# Mutating an antibody Fv against a NifU-like protein

## The two sequences

The target is a NifU-like protein from Actinomycetes, possibly a single domain of it. Proteins of this family are associated with iron-sulfur cluster assembly. The binder is an antibody Fv, a VH paired with a VL.

Target: MTEPEKIEQFRRTLAQDGYHLAVAESPGSVVVTITADPESCNDCLAPKAVLRGMLAPALGVPPEDIELRYPGEAGEDTEGKNT

Starting design, VH and VL: VH: QVQLQESGPGLVKPSETLSLTCTVSGGSINLGIYLWGWIRQPPGKGLEWIGSIRYDGTTYYNPSLKSRVTISVDTSKNQFSLKMNSMTAADTAVYYCARQAYDLDEDGDDLLPSAADYWGQGTLVTVSS VL: QSALTQPPSVSGAPGQRVAISCTGSSANIGGGRKVHWYQQLPRTAPKLLIYGNSNRLSGVPDRFSGSQSGTSASLVITGLQPEDEADYFCQSWDSSLRAAVFGTGTKVTVL

In silico complex, binder last:
Amino acid sequence: MTEPEKIEQFRRTLAQDGYHLAVAESPGSVVVTITADPESCNDCLAPKAVLRGMLAPALGVPPEDIELRYPGEAGEDTEGKNT
Amino acid sequence: QVQLQESGPGLVKPSETLSLTCTVSGGSINLGIYLWGWIRQPPGKGLEWIGSIRYDGTTYYNPSLKSRVTISVDTSKNQFSLKMNSMTAADTAVYYCARQAYDLDEDGDDLLPSAADYWGQGTLVTVSS
Amino acid sequence: QSALTQPPSVSGAPGQRVAISCTGSSANIGGGRKVHWYQQLPRTAPKLLIYGNSNRLSGVPDRFSGSQSGTSASLVITGLQPEDEADYFCQSWDSSLRAAVFGTGTKVTVL
């Protein structure tokens, strides 16, 4: 299985678990954002170090080059300044 | 927080079958991104991976133990279990259940059980005649 | 004959540096398989410290670091503290055994 096929396998697995993987690539870094369905378990994702380690071979980068964003970190209080 | 707890008898007679259950709380066993594993440690010695199971029933066994090990999962109870036949004194150990990450093999067709990020407290199983 | 071999013990005074080797083969570490490290305090379950050679889990002090080279890996503890006295195990996948394998274990003693 090629690297693109491996990342799609992880994407499909996470989607079945109620989590949605979004990957944004740039030179020398990768941002991986995970969003959750409303009913998903907030504490069921692995520690970030573990998930970065699982994804790194599939993304073709070292784990330290992955910025991993978990549900709730990305979102509720955006740069829109809702005061 | 995910918690794992082993339950089962602490004493098994030689040649009999060990039966252990791991109960998962604070999270769901029904997640494809994890494997659920059994690892043992003889007193004063190192760790041995026994096997792992995915929520859908797919199993991965240490080939050195495979002939006498059965791992099963009951997602409705948030539990997974170990049966090990033909117990001997060499099987006396602390038995841990654990949640494991995995890697994909080079072909992507199989899962390679990897690090365990959550462990049960362990249960001592003594095989005594 | 273990697939991953560690020294049985290492020791250091508080504040010193200790290193724990994990020696494997081409069937495991030398074949590109990642190495994970665990700390086991007396009468407790192992605790994952480092995933994938060098990635510390959250809450693990930065005085713990891991590395891999060739067929071996190393866990280094700098600024050794009394609470670091424990057993330490490496883990990897072994393609010949078709199994996750753990190292023989190292007792760290703080003098």

Residues are numbered sequentially along each chain shown, not by an antibody numbering scheme. Every complex here is a computed model, and each mutant is judged by how its modelled interface scores, not by a binding experiment.

## The site

The binder faces helical target residues, among them K6, Q9, F10, T13, L14, D17, V50, G53 and M54, and a loop that includes C44, L45, A46 and P47. The surface is mostly nonpolar, with polar and charged residues around it.

In the starting model, VH does most of the work. In CDR-H1, I33 fills a patch made by target F10, T13, L14 and M54, while L31 and Y34 reach the C44 to A46 loop. The backbones of G32 and I33 hydrogen-bond to target D17. In CDR-H3, L104 lies against K6, Q9 and F10. VL adds Y51, N55 and L57, near target V50, P63 and P47.

## VH S114L

What happens when a small polar serine in CDR-H3 becomes a larger, greasy leucine?

Result: This mutant comes out behind the starting design in the prediction, so S114 stays. S114 has no steady contact with the target, and the mutant's modelled placement is too uncertain to show what L114 does. The contacts therefore don't explain the loss.

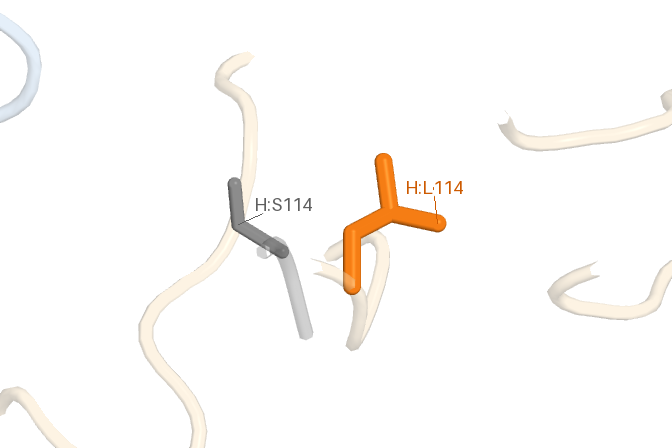
VH S114L in close-up, with the old side chain gray, the new one orange and the target blue; no target residue is near enough to be drawn. Throughout, dashed lines are the polar contacts of just the one model drawn; the description keeps to bonds found in a majority of the models.

## VH G108Y

Can a bulky aromatic side chain at a CDR-H3 glycine change the outcome?

Result: The mutant comes out level with the current lead in the prediction, and G108 is kept. The glycine only grazes target M1 and Q9, and Y108 finds no lasting contact of its own. Elsewhere, VH Y34 no longer packs against C44. Added size seems to bring nothing here, presumably because the ring has no settled partner.

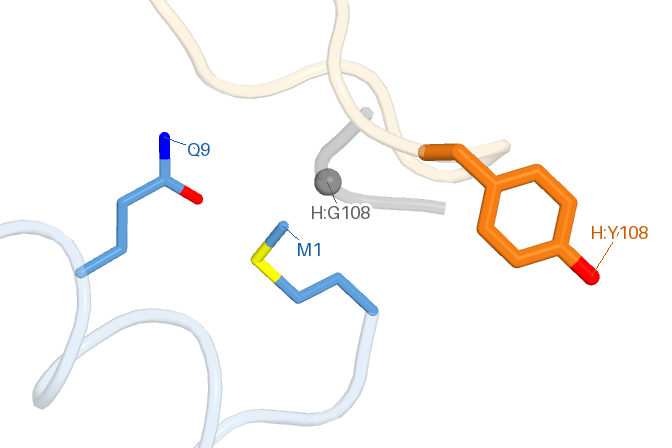
VH G108Y beside target M1 and Q9.

## VH L31T

How does CDR-H1 respond when leucine 31 becomes threonine, which is smaller and more polar?

Result: Far behind is where this mutant comes out in the prediction, and the current lead keeps L31. That leucine packs against target D17 and C44. The model of the mutant is not reliable enough to read new contacts, but the likely cost is lost nonpolar surface.

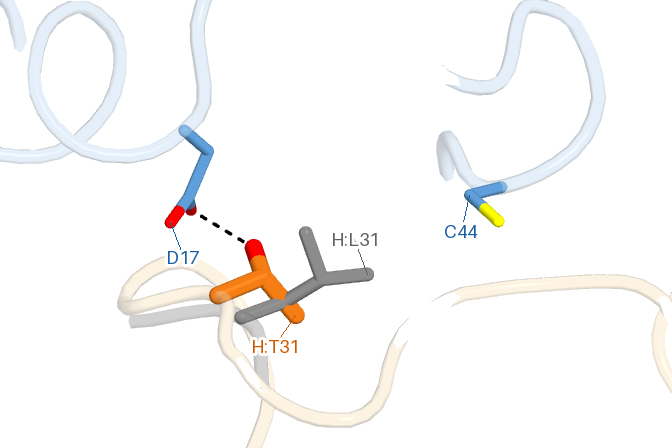
VH L31T beside target D17 and C44.

## VH Y34Q

Is glutamine, polar but not aromatic, a fair substitute for tyrosine 34 in CDR-H1?

Result: The prediction puts this mutant behind the current lead, so Y34 remains. The tyrosine packs on target C44, L45 and A46, and its side chain hydrogen-bonds to the backbone of C44 and A46. Q34 has no trustworthy modelled position. A reasonable inference is that glutamine cannot replace the ring's broad nonpolar surface.

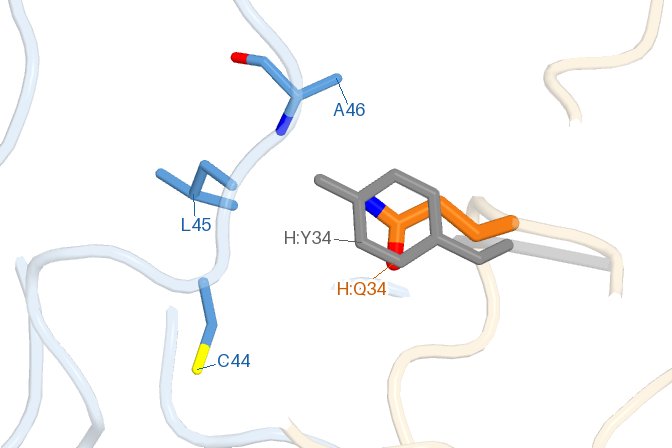
VH Y34Q beside target C44, L45 and A46.

## VH Y55Q

What if the same exchange, tyrosine to glutamine, is made at position 55 in CDR-H2?

Result: Again the mutant comes out behind in the prediction, and Y55 stays. In the current lead, Y55 makes only slight contact with target Q16, and the mutant's pose is uncertain. Losing the aromatic ring may matter, but so light a contact is thin evidence for it.

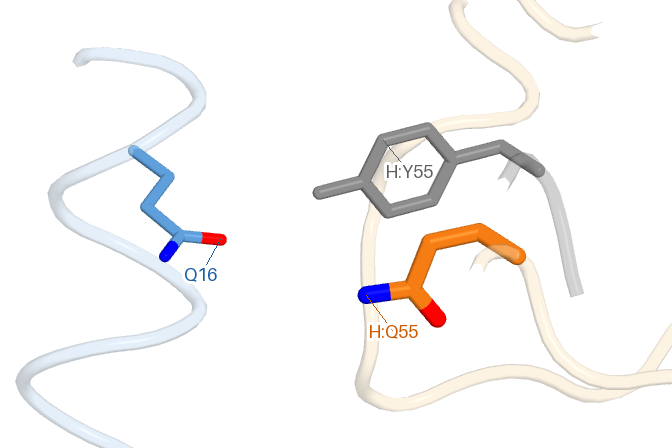
VH Y55Q beside target Q16.

## VH G32A

Glycine 32 in CDR-H1 gains a single methyl group: does that help, hurt or do nothing?

Result: This mutant comes out ahead in the prediction and becomes the current lead, carrying A32 forward. The backbone hydrogen bond to target D17 is the same before and after, while Y34 loses its packing on C44. Since the listed contacts show no gain, a steadier loop is only a possible reason, alanine being less flexible than glycine.

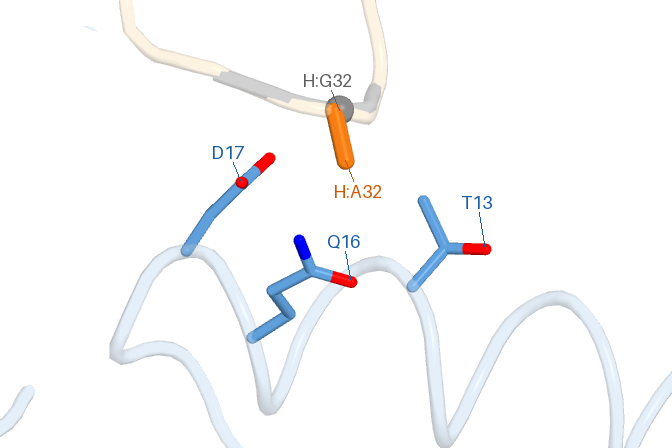
VH G32A beside target T13, Q16 and D17.

## VH R54H

Arginine 54 in CDR-H2 becomes histidine, shorter and less strongly charged. Which way does the prediction move?

Result: It comes out behind, and R54 is retained. R54 has only a light touch on target T13, and H54 has no steady contact. A32 gains packing on T13, but Y55 loses a hydrogen bond to target Q16 that is present in the current lead. That lost bond may contribute to the drop.

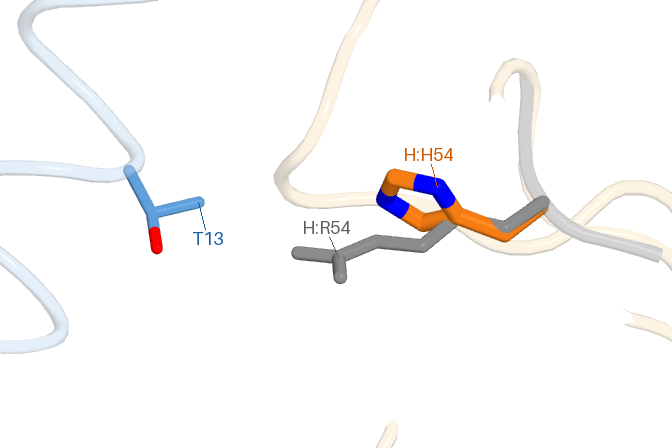
VH R54H beside target T13.

## VH G108A

Does the smallest possible side chain suit position 108 in CDR-H3?

Result: Level with the current lead, according to the prediction, so G108 stays. The glycine barely meets target Q9, and A108 makes no steady contact. Alanine and tyrosine both leave the outcome about where it was, which suggests that this position has little direct influence.

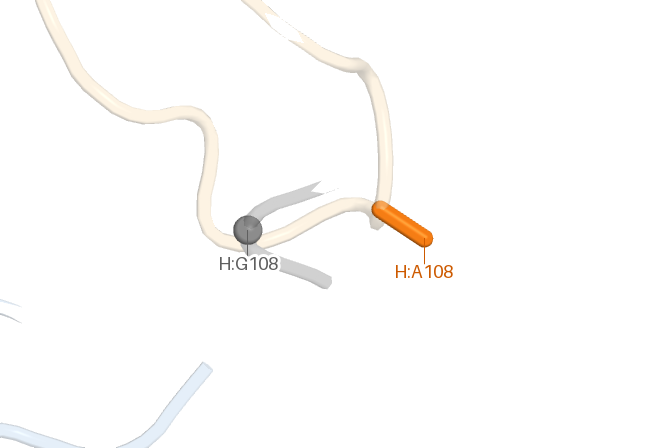
VH G108A, with the old binder laid onto the new pose; no target residue is near enough to be drawn.

## VH Y34F

Phenylalanine keeps the ring of tyrosine 34 but drops its hydroxyl. Is that a loss?

Result: No, the mutant comes out far ahead in the prediction, and F34 enters the current lead. Y34 packs on target A46 and hydrogen-bonds through its side chain to the backbone of C44 and A46. F34 keeps the packing and gives up both bonds. Taken with Y34Q, this suggests that the ring matters more than the hydroxyl in this nonpolar setting.

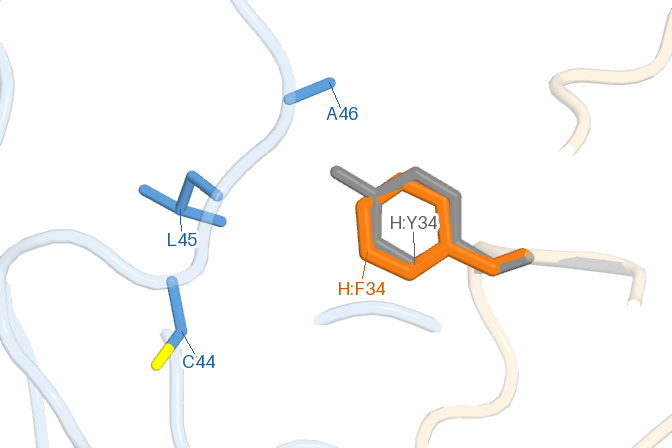
VH Y34F beside target C44, L45 and A46.

## VL N55L

On the other chain, what does leucine do in place of the polar asparagine 55 in CDR-L2?

Result: The mutant comes out ahead in the prediction, and L55 is carried forward in the current lead. N55 packs on target P63 alone, whereas L55 packs on both P63 and A49. A nonpolar side chain plausibly suits these two nonpolar neighbors better.

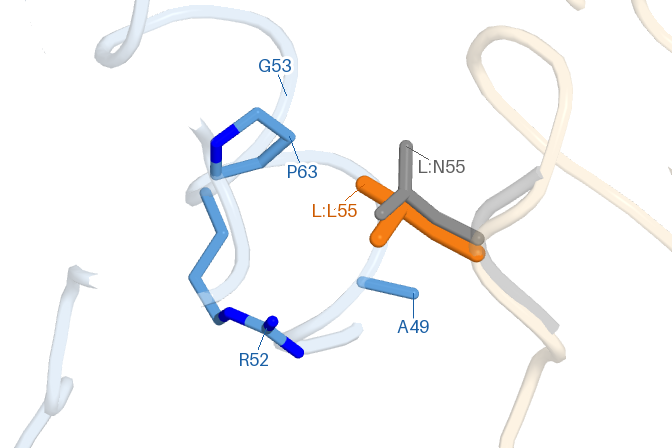
VL N55L beside target A49, R52, G53 and P63.

## VL K34Q

Lysine 34 in CDR-L1 gives up its positive charge for glutamine's neutral amide. Does the interface need that charge?

Result: Apparently not: this mutant comes out ahead in the prediction, and Q34 joins the current lead. Both side chains hydrogen-bond to the backbone of target G53, so a neutral polar group is enough for that bond. Around it, VH L31 regains packing on C44 and VL L55 gains R52, while VL L57 loses P47.

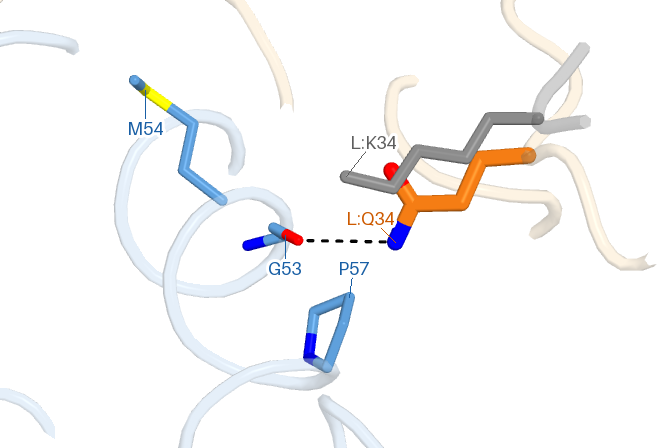
VL K34Q beside target G53, M54 and P57.

## VH E106P

Can CDR-H3 accept a rigid proline in place of the charged glutamate 106?

Result: The mutant comes out level in the prediction, and the current lead keeps E106. Glutamate and proline alike make only slight contact with target M1 and K6. The glutamate's charge therefore seems to earn little, even with a lysine nearby.

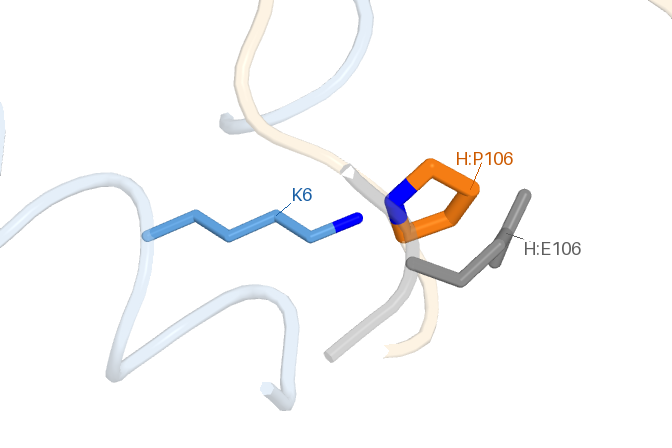
VH E106P beside target K6.

## VH L31N

Asparagine is close to leucine in size but polar. Can it serve at position 31 in CDR-H1?

Result: The prediction places this mutant far behind, so L31 stays. The leucine packs on target D17 and C44, while N31 only brushes D17. A32 gains T13, but I33 loses its backbone hydrogen bond to D17 and VL L55 loses R52. As with threonine, the shared change is a loss of nonpolar character.

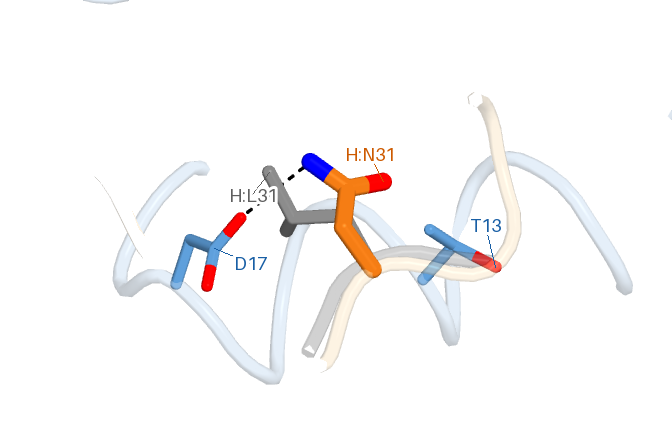
VH L31N beside target T13 and D17, with the old binder laid onto the new pose.

## VH L111T

Leucine 111 in CDR-H3 becomes the smaller, more polar threonine: how much is at stake?

Result: A great deal, it seems, since the mutant comes out far behind in the prediction and L111 is kept. Yet L111 barely reaches target Q9, and T111 has no steady contact. A32 gains packing on Q16, while I33 loses F10. That lost packing may be part of the answer, but the contacts don't account for so large a drop.

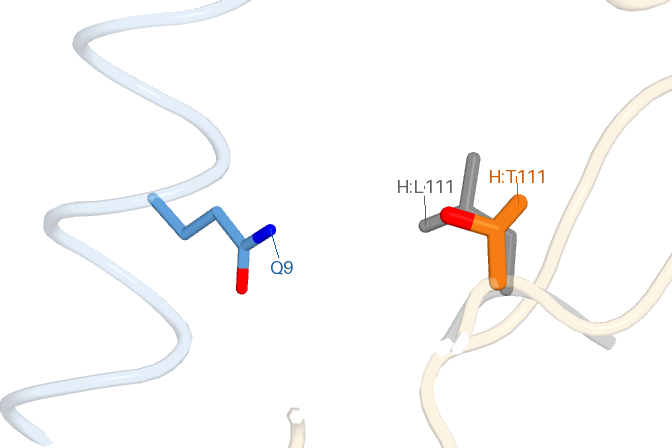
VH L111T beside target Q9.

## VH E106Q

What if glutamate 106 loses its charge but keeps nearly the same shape?

Result: Once more the prediction comes out level, and E106 stays in the current lead. The glutamate lightly touches target M1 and K6; with Q106, the backbone hydrogen-bonds to the backbone of M1, while L31 loses its packing on C44. Like proline, glutamine suggests that the charge is dispensable.

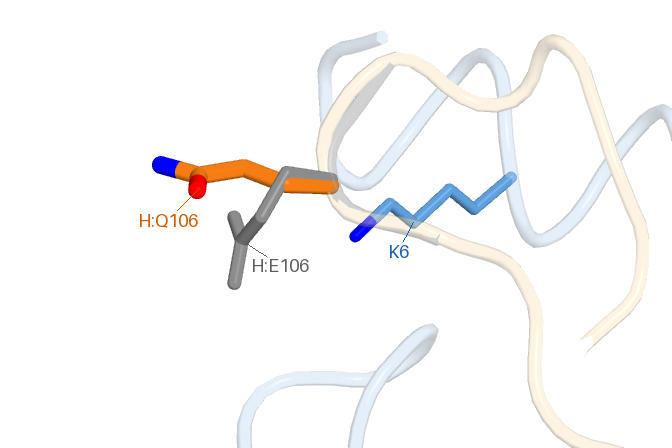
VH E106Q beside target K6.

## VH I33M

Does methionine, longer and more flexible, fill the place of isoleucine 33 in CDR-H1?

Result: The two come out level in the prediction, and I33 is retained. Either side chain packs on target F10, T13, L14 and M54, and the backbone bond to D17 persists. A32 also gains Q16, without a visible benefit. Both residues are nonpolar, which may be what this patch requires.

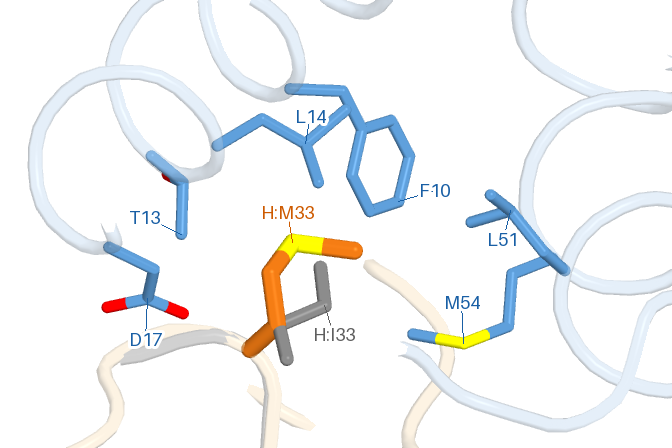
VH I33M beside target F10, T13, L14, D17, L51 and M54.

## The final design

The overall best is the lead carrying VH G32A and Y34F with VL N55L and K34Q. It comes out far ahead of the starting design in the prediction, with a confidently modelled interface.

Final design, VH and VL: VH: QVQLQESGPGLVKPSETLSLTCTVSGGSINLAIFLWGWIRQPPGKGLEWIGSIRYDGTTYYNPSLKSRVTISVDTSKNQFSLKMNSMTAADTAVYYCARQAYDLDEDGDDLLPSAADYWGQGTLVTVSS VL: QSALTQPPSVSGAPGQRVAISCTGSSANIGGGRQVHWYQQLPRTAPKLLIYGNSLRLSGVPDRFSGSQSGTSASLVITGLQPEDEADYFCQSWDSSLRAAVFGTGTKVTVL

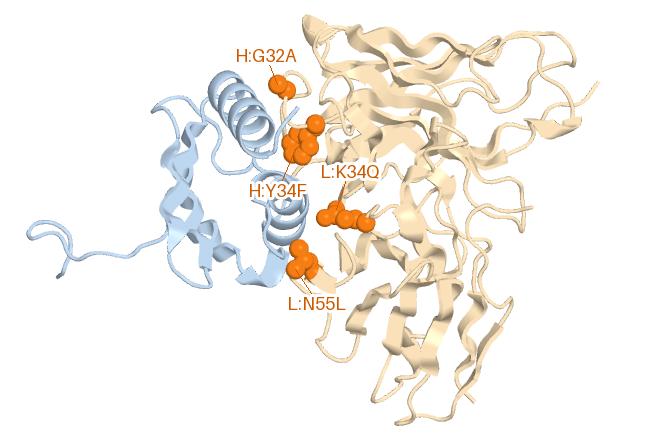
The whole final complex, with the target pale blue, the binder pale orange and the side chains that differ from the start shown as orange spheres.

## What this target wants from a binder

The predictions favor a nonpolar CDR-H1 in VH. Position 31 wants leucine against D17 and C44; threonine and asparagine both fall far behind. Position 33 wants a nonpolar side chain for the F10, T13, L14 and M54 patch, and isoleucine and methionine serve equally. Position 34 wants an aromatic ring near A46, with phenylalanine favored over tyrosine and glutamine best avoided. Alanine is favored over glycine at position 32, though the contacts don't show why.

In CDR-H2, Y55 and R54 are best kept, on the evidence of one replacement each. In CDR-H3, L104 and Y102 contact the target in the final model but are never varied. L111 should not become threonine, nor S114 leucine, for reasons that remain unclear. Positions 106 and 108 tolerate every change tried, so they offer little predicted gain.

In VL, the predictions favor leucine at position 55, near A49 and P63, and a neutral side chain at position 34 that can still hydrogen-bond to the backbone of G53. The broad advice is to match the nonpolar patches with nonpolar side chains, and to keep polar groups where they have a clear partner.